Scientist: The target is a bacterial acetoacetate decarboxylase, and the binder is an 88-residue minibinder.

Target: MPVAAGRYVFTTGVSAFFEMPTSDARRILPEHLEPVEVTHQRSILAVTAFHFTESVAGPYVELMFSVIVPPVPGWWRQRQHPKAGFYPFLAATSSDESRLHRNEGFRIPHIADDIDAQFVESAGTLQVSVWSHSGPVVDLTVTQHKWESTTHLLHTFMVDGKRRLKSNVQISGRYTVHENERGRMTLHHHPMTTALTLDEISPYPFREHWLKDGVELFHPLETL

Starting binder: MRGRFRRLVSRLKDIFESNRDEQEIYRQVKRALAREFRRRGIDVSEFTSRELQELFREIARELFDEFPDFDLDDIIMLMGIMLEIRDS

Predicted starting complex, target first:
């Protein structure tokens, strides 16, 4: 059953973008989605984390791994072109309620365990640490560049059995976005990372998004 | 050294540099790509995903060499437009 629009208020968000093997991306993606390749046989892993302070599921933290795909062409409400397509192939949140809401409401696969996360800002740098009772999942550092208030439109793609689904997602807030390659990631062996070939993923993001004090809107699911 | 698509790349660079309206950039890039493919007799509608990505990488690399501000947003737009042309 389609879910009505989801509204999530956050204090901190991050998306960092890494080259990954295209073979991994194709194994992860459903048949109808094509990965974006940035170079020969290298696709894009997005590592996304949010500290949500308000939602229908209350406050929670979220970690999401996505493969980047092209968005559906066209202009949403004749005003916005989507910046990217995301296929969130595995996510984790800090409570049963938030996990159920995201999985059943938006068909985003989740690990069974709760996570916790710490977001620490110091000297123009954001450190994000995510762990579960099984151990650490990821440590991520992103850095600031120019800040501006803006809204990005994204497409997220999900599947539900044979149904091919999409949501228009708007994320508003204070953004710093750059490709200066100053960040760093450590991925740990964990149930959440089993689909990834860790040795083949660069620890240096080629693109960093750091967001503050904003709102994420998931619009109703559409069948493709 | 100039590549196979020097004329197209020069045109795309002009489009990305002279236009600020993202919708108009999208439209002009699509038109430029479609015209170039027609001129060269390239029928992308028959391309496999791998063939289309190889063509995309050739064009994108030449753009990056000549247009250092070409970034991930531009890469995604270009790939999306090429898929749209193939599937149209």
């Amino acid at each position: 059953m389609p879910v009505a629009a989801g509204r999530y208020v956050f204090t901190t968000g991050v998306s960092a973008f890494f080259e990954m093997p295209t073979s991994d991306a194709r194994r992860i993606l459903p048949e109808h989605l094509e990965p974006v390749e940035v170079t020969h046989q290298r696709s894009i892993l997005a590592v996304t984390a949010f500290h949500f302070t308000e939602s229908v599921a209350g406050p929670y933290v979220e970690l999401m791994f996505s493969v980047i795909v092209p968005p559906v062409p066209g202009w949403w409400r004749q005003r916005q072109h989507p910046k990217a397509g995301f296929y969130p192939f595995l996510a984790a949140t800090s409570s049963d309620e938030s996990r159920l809401h995201r999985n059943e409401g938006f068909r985003i696969p989740h690990i069974a365990d709760d996570i916790d996360a710490q977001f620490v800002e110091s000297a123009g740098t954001l450190q994000v640490s995510v762990w579960s009772h099984s151990g650490p999942v990821v440590d991520l550092t992103v850095t600031q560049h120019k800040w501006e208030s803006t809204t990005h439109l994204l497409h997220t793609f999900m599947v539900d059995g044979k149904r091919r689904l999409k949501s228009n997602v708007q994320i508003s807030g204070r953004y710093t976005v750059h490709e200066n390659e100053r960040g760093r990631m450590t991925l740990h062996h964990h149930p959440m990372t089993t689909a990834l070939t860790l040795d083949e993923i660069s620890p240096y993001p080629f693109r960093e998004h750091w967001l503050k004090d904003g709102v994420e809107l998931f619009h109703p699911l559409e069948t493709l | 050294m100039r590549g196979r698509f020097r004329r197209l790349v020069s045109r795309l660079k002009d489009i990305f540099e002279s236009n600020r309206d993202e919708q108009e950039i999208y439209r002009q890039v699509k038109r430029a790509l479609a015209r170039e493919f027609r001129r060269r007799g390239i029928d992308v509608s028959e391309f496999t995903s791998r063939e289309l990505q190889e063509l995309f990488r050739e064009i994108a690399r030449e753009l990056f060499d000549e247009f250092p501000d070409f970034d991930l947003d531009d890469i995604i737009m270009l790939m999306g437009i090429m898929l749209e042309i193939r599937d149209s």

What does the site look like?

Colleague: The target offers strand residues, including F17, I44, I68, A84, F206 and R207, and loops, including E34 to H40, P70 to K83, and E179. The binder meets them with helices 2, 3 and 4. All structures and binding effects here are model predictions, and experiments might disagree.

Scientist: Take the starting binder as our baseline. What do the swaps F56→Q in helix 3 and G80→F in helix 4 do?

Colleague: The mutant comes out far behind in the prediction. Both original residues only graze the target. F80 now packs against the target's P71 to P73, H81 and P82, but Q56 makes no lasting contact, and the binder's E22 and Q23 lose target W75. The added bulk may displace neighboring contacts.

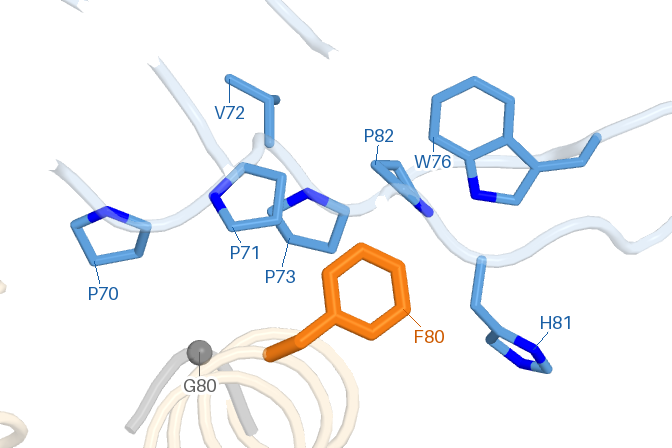
G80→F near target P71, V72, P73 and H81, with the old side chain gray, the new one orange and target residues blue. In every panel, a dashed line is a polar contact in that particular model; the text follows the consensus of the predictions, so the two can differ.

Scientist: And L72→Q, I75→L and I76→D, all in helix 4?

Colleague: They are predicted to be strongly deleterious, with no reliable placement for the binder. Baseline L72 packs against target F17, F206 and R207, and I76 against target V36, P71 and A84. Polar replacements probably suit those largely nonpolar surfaces poorly.

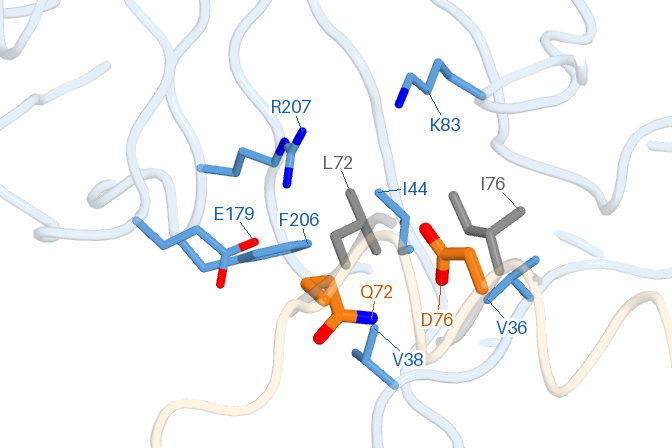
L72→Q and I76→D, overlaid on the baseline pose, near target V36, F206 and R207.

Scientist: How about Y26→L in helix 2, with L72→I and D73→E?

Colleague: That falls behind in the prediction. Binder residue 26 trades target H81 for W76, and E73 forms salt bridges to target K83 and R207. But I72 loses leucine's packing and its backbone hydrogen bond to target E179, so shape may matter alongside hydrophobicity.

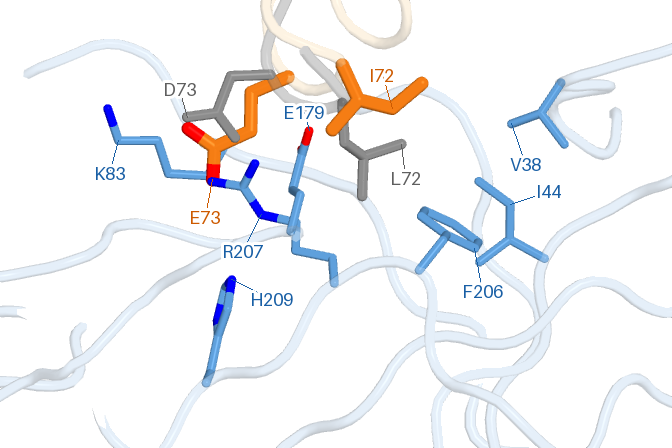
L72→I and D73→E beside target K83, E179, F206 and R207.

Scientist: What about Q23→K, R50→E and L83→W?

Colleague: The predicted effect is severely deleterious, and the binding position becomes uncertain. In the baseline, Q23 rests on target W75, L83 on target P70, and R50 has no stable partner. Tryptophan might crowd the proline, but the swaps can't be separated.

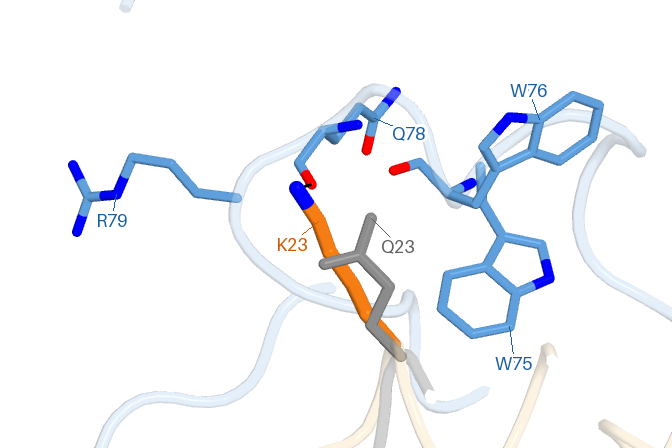
Q23→K near target W75, W76 and R79.

Scientist: Suppose we combine E22→Y, D73→E and R86→L.

Colleague: This lands far behind in the prediction, without a trustworthy pose. Baseline E22 in helix 2 forms a salt bridge with target K83, which neutral tyrosine cannot reproduce. That may contribute, though D73's pairing with target R207 could suffer too.

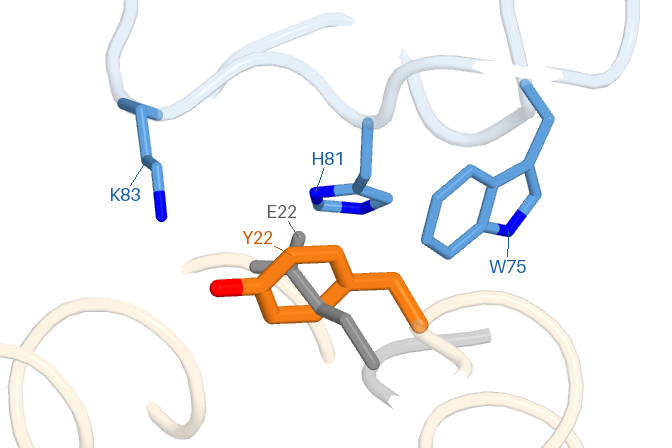
E22→Y, overlaid on the baseline pose, near target W75, H81 and K83.

Scientist: What happens with L72→Y, L83→M and E84→V?

Colleague: They are predicted to be highly deleterious, leaving no clear binding arrangement. All three original residues pack against the target: L72 at F17 and F206, L83 at P70, and E84 at P73. Which change matters most is unresolved.

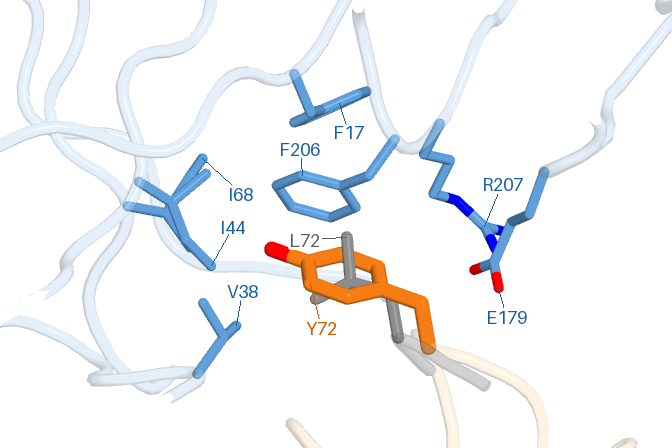
L72→Y among target F17, I44, F206 and R207.

Scientist: And D71→T, in the loop before helix 4, with D73→N and E84→D?

Colleague: The mutant comes out behind in the prediction. T71 removes a negative charge near target E179, but N73 gives up the salt bridge to target R207, while D84 still touches target P73. The lost ion pair may outweigh the relieved repulsion.

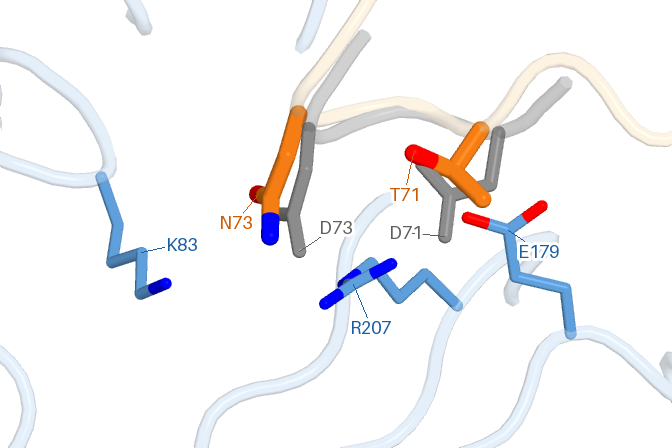
D73→N and D71→T near target K83, E179 and R207.

Scientist: How do R50→Y, L72→R and R86→K fare?

Colleague: Far behind in the prediction, with no dependable docking. Binder R50 and R86 contribute little direct contact, so suspicion falls on R72, which would put a positive charge beside the target's aromatic rings and its positive R207.

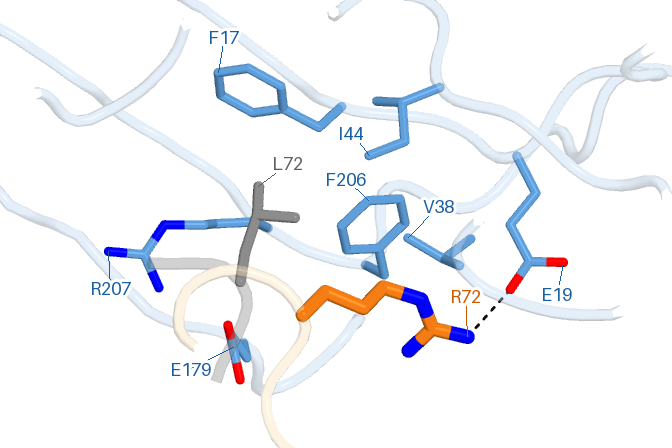
L72→R near target F17, F206 and R207.

Scientist: What about L72→F with D73→E?

Colleague: The pair is predicted to be deleterious. F72 keeps leucine's contacts and adds target I44, I68 and A84, while E73 pairs with target K83 and R207. Binder E22 loses its bridge to that lysine, but the contacts don't fully explain the result.

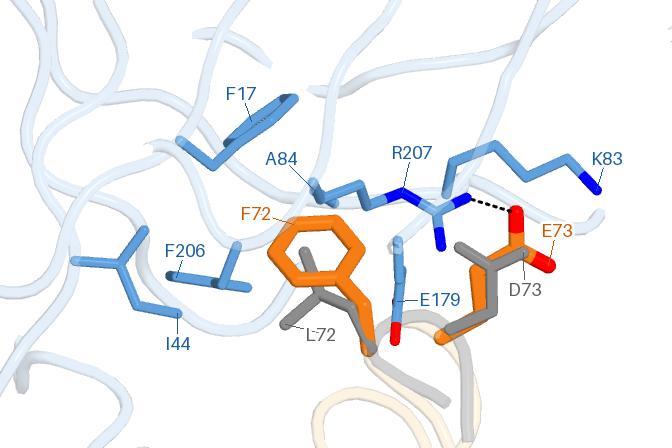
L72→F and D73→E near target F17, I44, K83 and R207.

Scientist: And Q53→W in helix 3, with E84→Q?

Colleague: That mutant trails by a wide margin in the prediction. W53 still packs on target E37 but lacks glutamine's hydrogen bond to the backbone of target P35. Q84 stays on target P73, and binder R57 loses its packing on target H40. A large ring may fit this acidic loop badly.

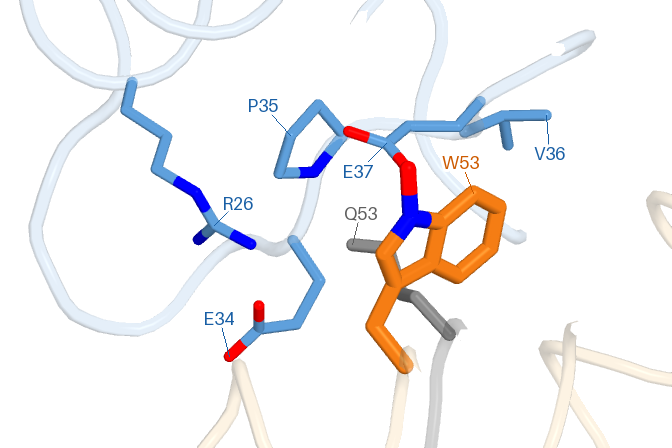
Q53→W beside target E34, P35 and E37.

Scientist: What do E22→D and I75→P give?

Colleague: A strongly deleterious prediction, with the binder's placement unsettled. D22 shortens the side chain that reaches target K83. Baseline I75 only brushes target V36, but proline there could distort helix 4, which carries much of the interface.

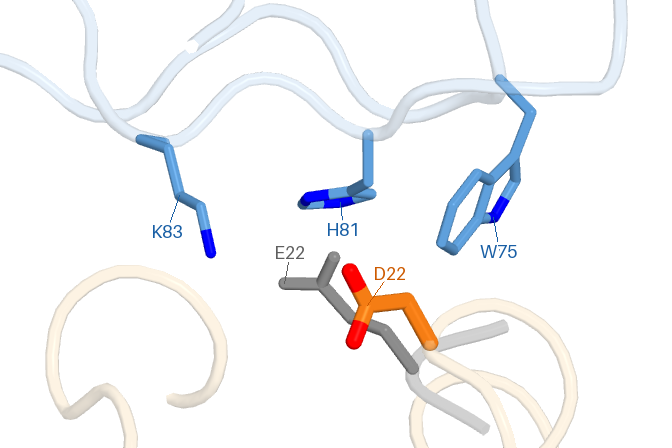
E22→D, overlaid on the baseline pose, near target W75, H81 and K83.

Scientist: How about L83→S, E84→N and R86→Q, at the end of helix 4?

Colleague: They come out far behind in the prediction. N84 retains target P73, but S83 hardly reaches target P70, and Q86 loses a faint contact with target E34. The binder shifts, and its Y26 leaves target H81. Serine may be too small to hold this end in place.

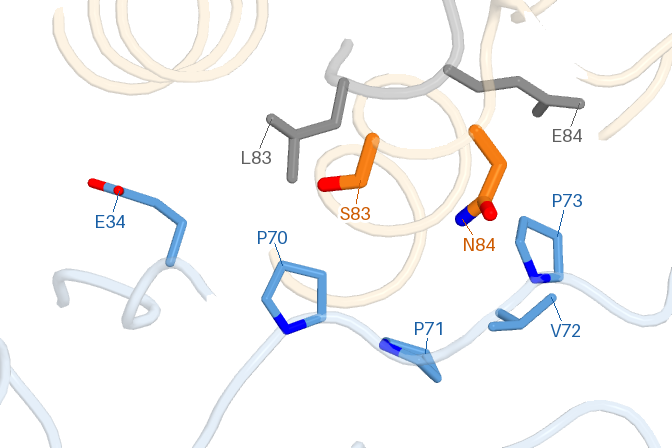
E84→N and L83→S near target P70 and P73.

Scientist: And E22→V, F56→Y and E84→R?

Colleague: Those are predicted to be very deleterious, and no convincing pose emerges. V22 cannot form a salt bridge with target K83, and R84 reverses the charge beside target P73. Either could matter, as could Y56 near target E37.

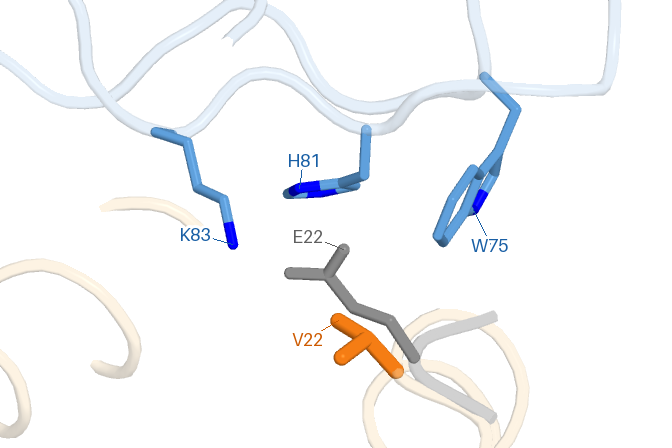
E22→V, overlaid on the baseline pose, near target W75, H81 and K83.

Scientist: What about E22→D with Q53→R?

Colleague: This mutant comes out ahead in the prediction and becomes the baseline. R53 replaces the hydrogen bond to target P35 with salt bridges to target E34 and E37, despite the nearby positive target R26. D22 loses target K83 and makes only light contacts, while binder D71 gains a bridge to target R207. Arginine's match to the acidic loop is the likelier benefit, though neither swap appears alone.

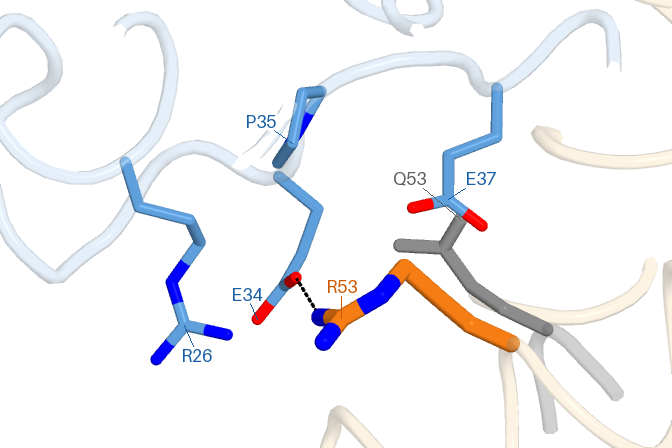
Q53→R beside target R26, E34, P35 and E37.

Scientist: From there, what do E17→Q, S49→N and L83→R do?

Colleague: They put the mutant far behind in the prediction, with its position unresolved. Baseline E17 in helix 1 has no persistent contact, but S49 hydrogen-bonds to target E34, and L83 packs on target E34 and P70. Charged arginine may be a poor substitute against the proline.

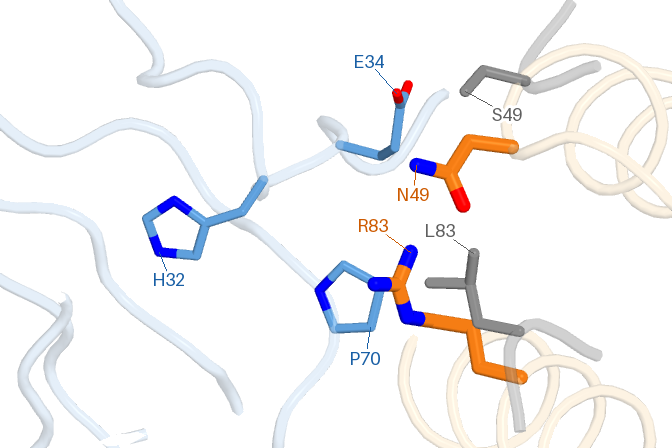
L83→R and S49→N near target E34 and P70.

Scientist: And R50→E and R61→D in helix 3, with M79→H in helix 4?

Colleague: The combination is predicted to be beneficial and carries forward as the baseline. Binder positions 50 and 61 have no stable target contact before or after, and H79 packs on target P70 as methionine does. Binder R57 trades its salt bridge with target E37 for a hydrogen bond to that residue's backbone, and S49 loses target E34. These contacts don't clearly account for the gain.

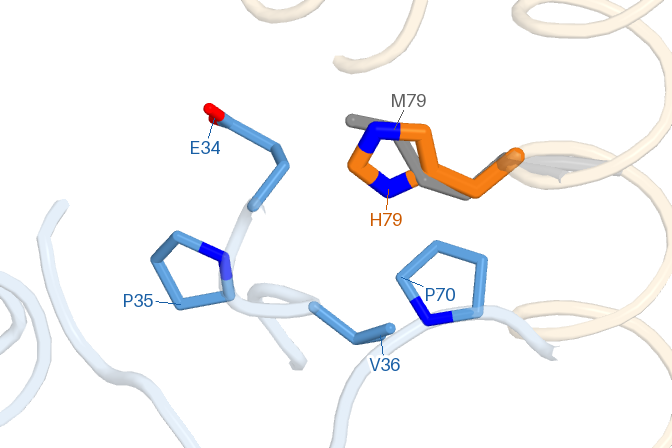
M79→H near target V36 and P70.

Scientist: What about R53→K, R57→N and L72→W?

Colleague: That comes out far behind in the prediction. K53 loses both salt bridges to target E34 and E37, though N57 hydrogen-bonds to the latter. W72 adds target I44 but loses the backbone bond to target E179, and binder I76 leaves target I68. Weaker charge pairing and crowding may both contribute.

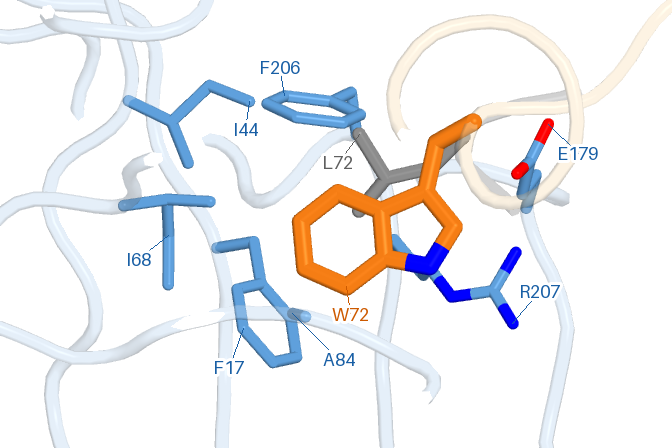
L72→W among target F17, I44, F206 and R207.

Scientist: Which design is best overall?

Colleague: The one carrying E22→D, R50→E, Q53→R, R61→D and M79→H. It comes out ahead of the start, with a confidently predicted interface.

Its sequence is: MRGRFRRLVSRLKDIFESNRDDQEIYRQVKRALAREFRRRGIDVSEFTSEELRELFREIADELFDEFPDFDLDDIIMLHGIMLEIRDS

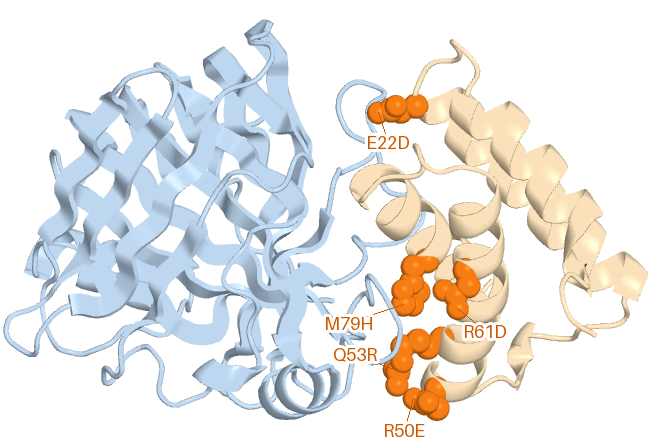
The final complex, with the target pale blue, the binder pale orange and side chains that differ from the start as orange spheres.

Scientist: So what does this target want from a binder?

Colleague: The predictions favor a hydrophobic center on helix 4, with L72 against target F17 and F206, and I76 against target V36, I68 and A84. Every mutant replacing L72 falls behind, although each carries other swaps too. Beside that center, they favor the short acids D71 and D73, facing target R207 and, for D73, K83.

On helix 3, they favor R53 and R57 along the target's acidic E34 to T39 stretch. The binder's H79, L83 and E84 cover target P70 and P73, while its D22, Q23 and Y26 rest on target W76.

They argue against polar or bulkier replacements in the hydrophobic center, proline within helix 4, and losing the charge pairs. An aromatic ring that adds contacts does not necessarily improve predicted binding.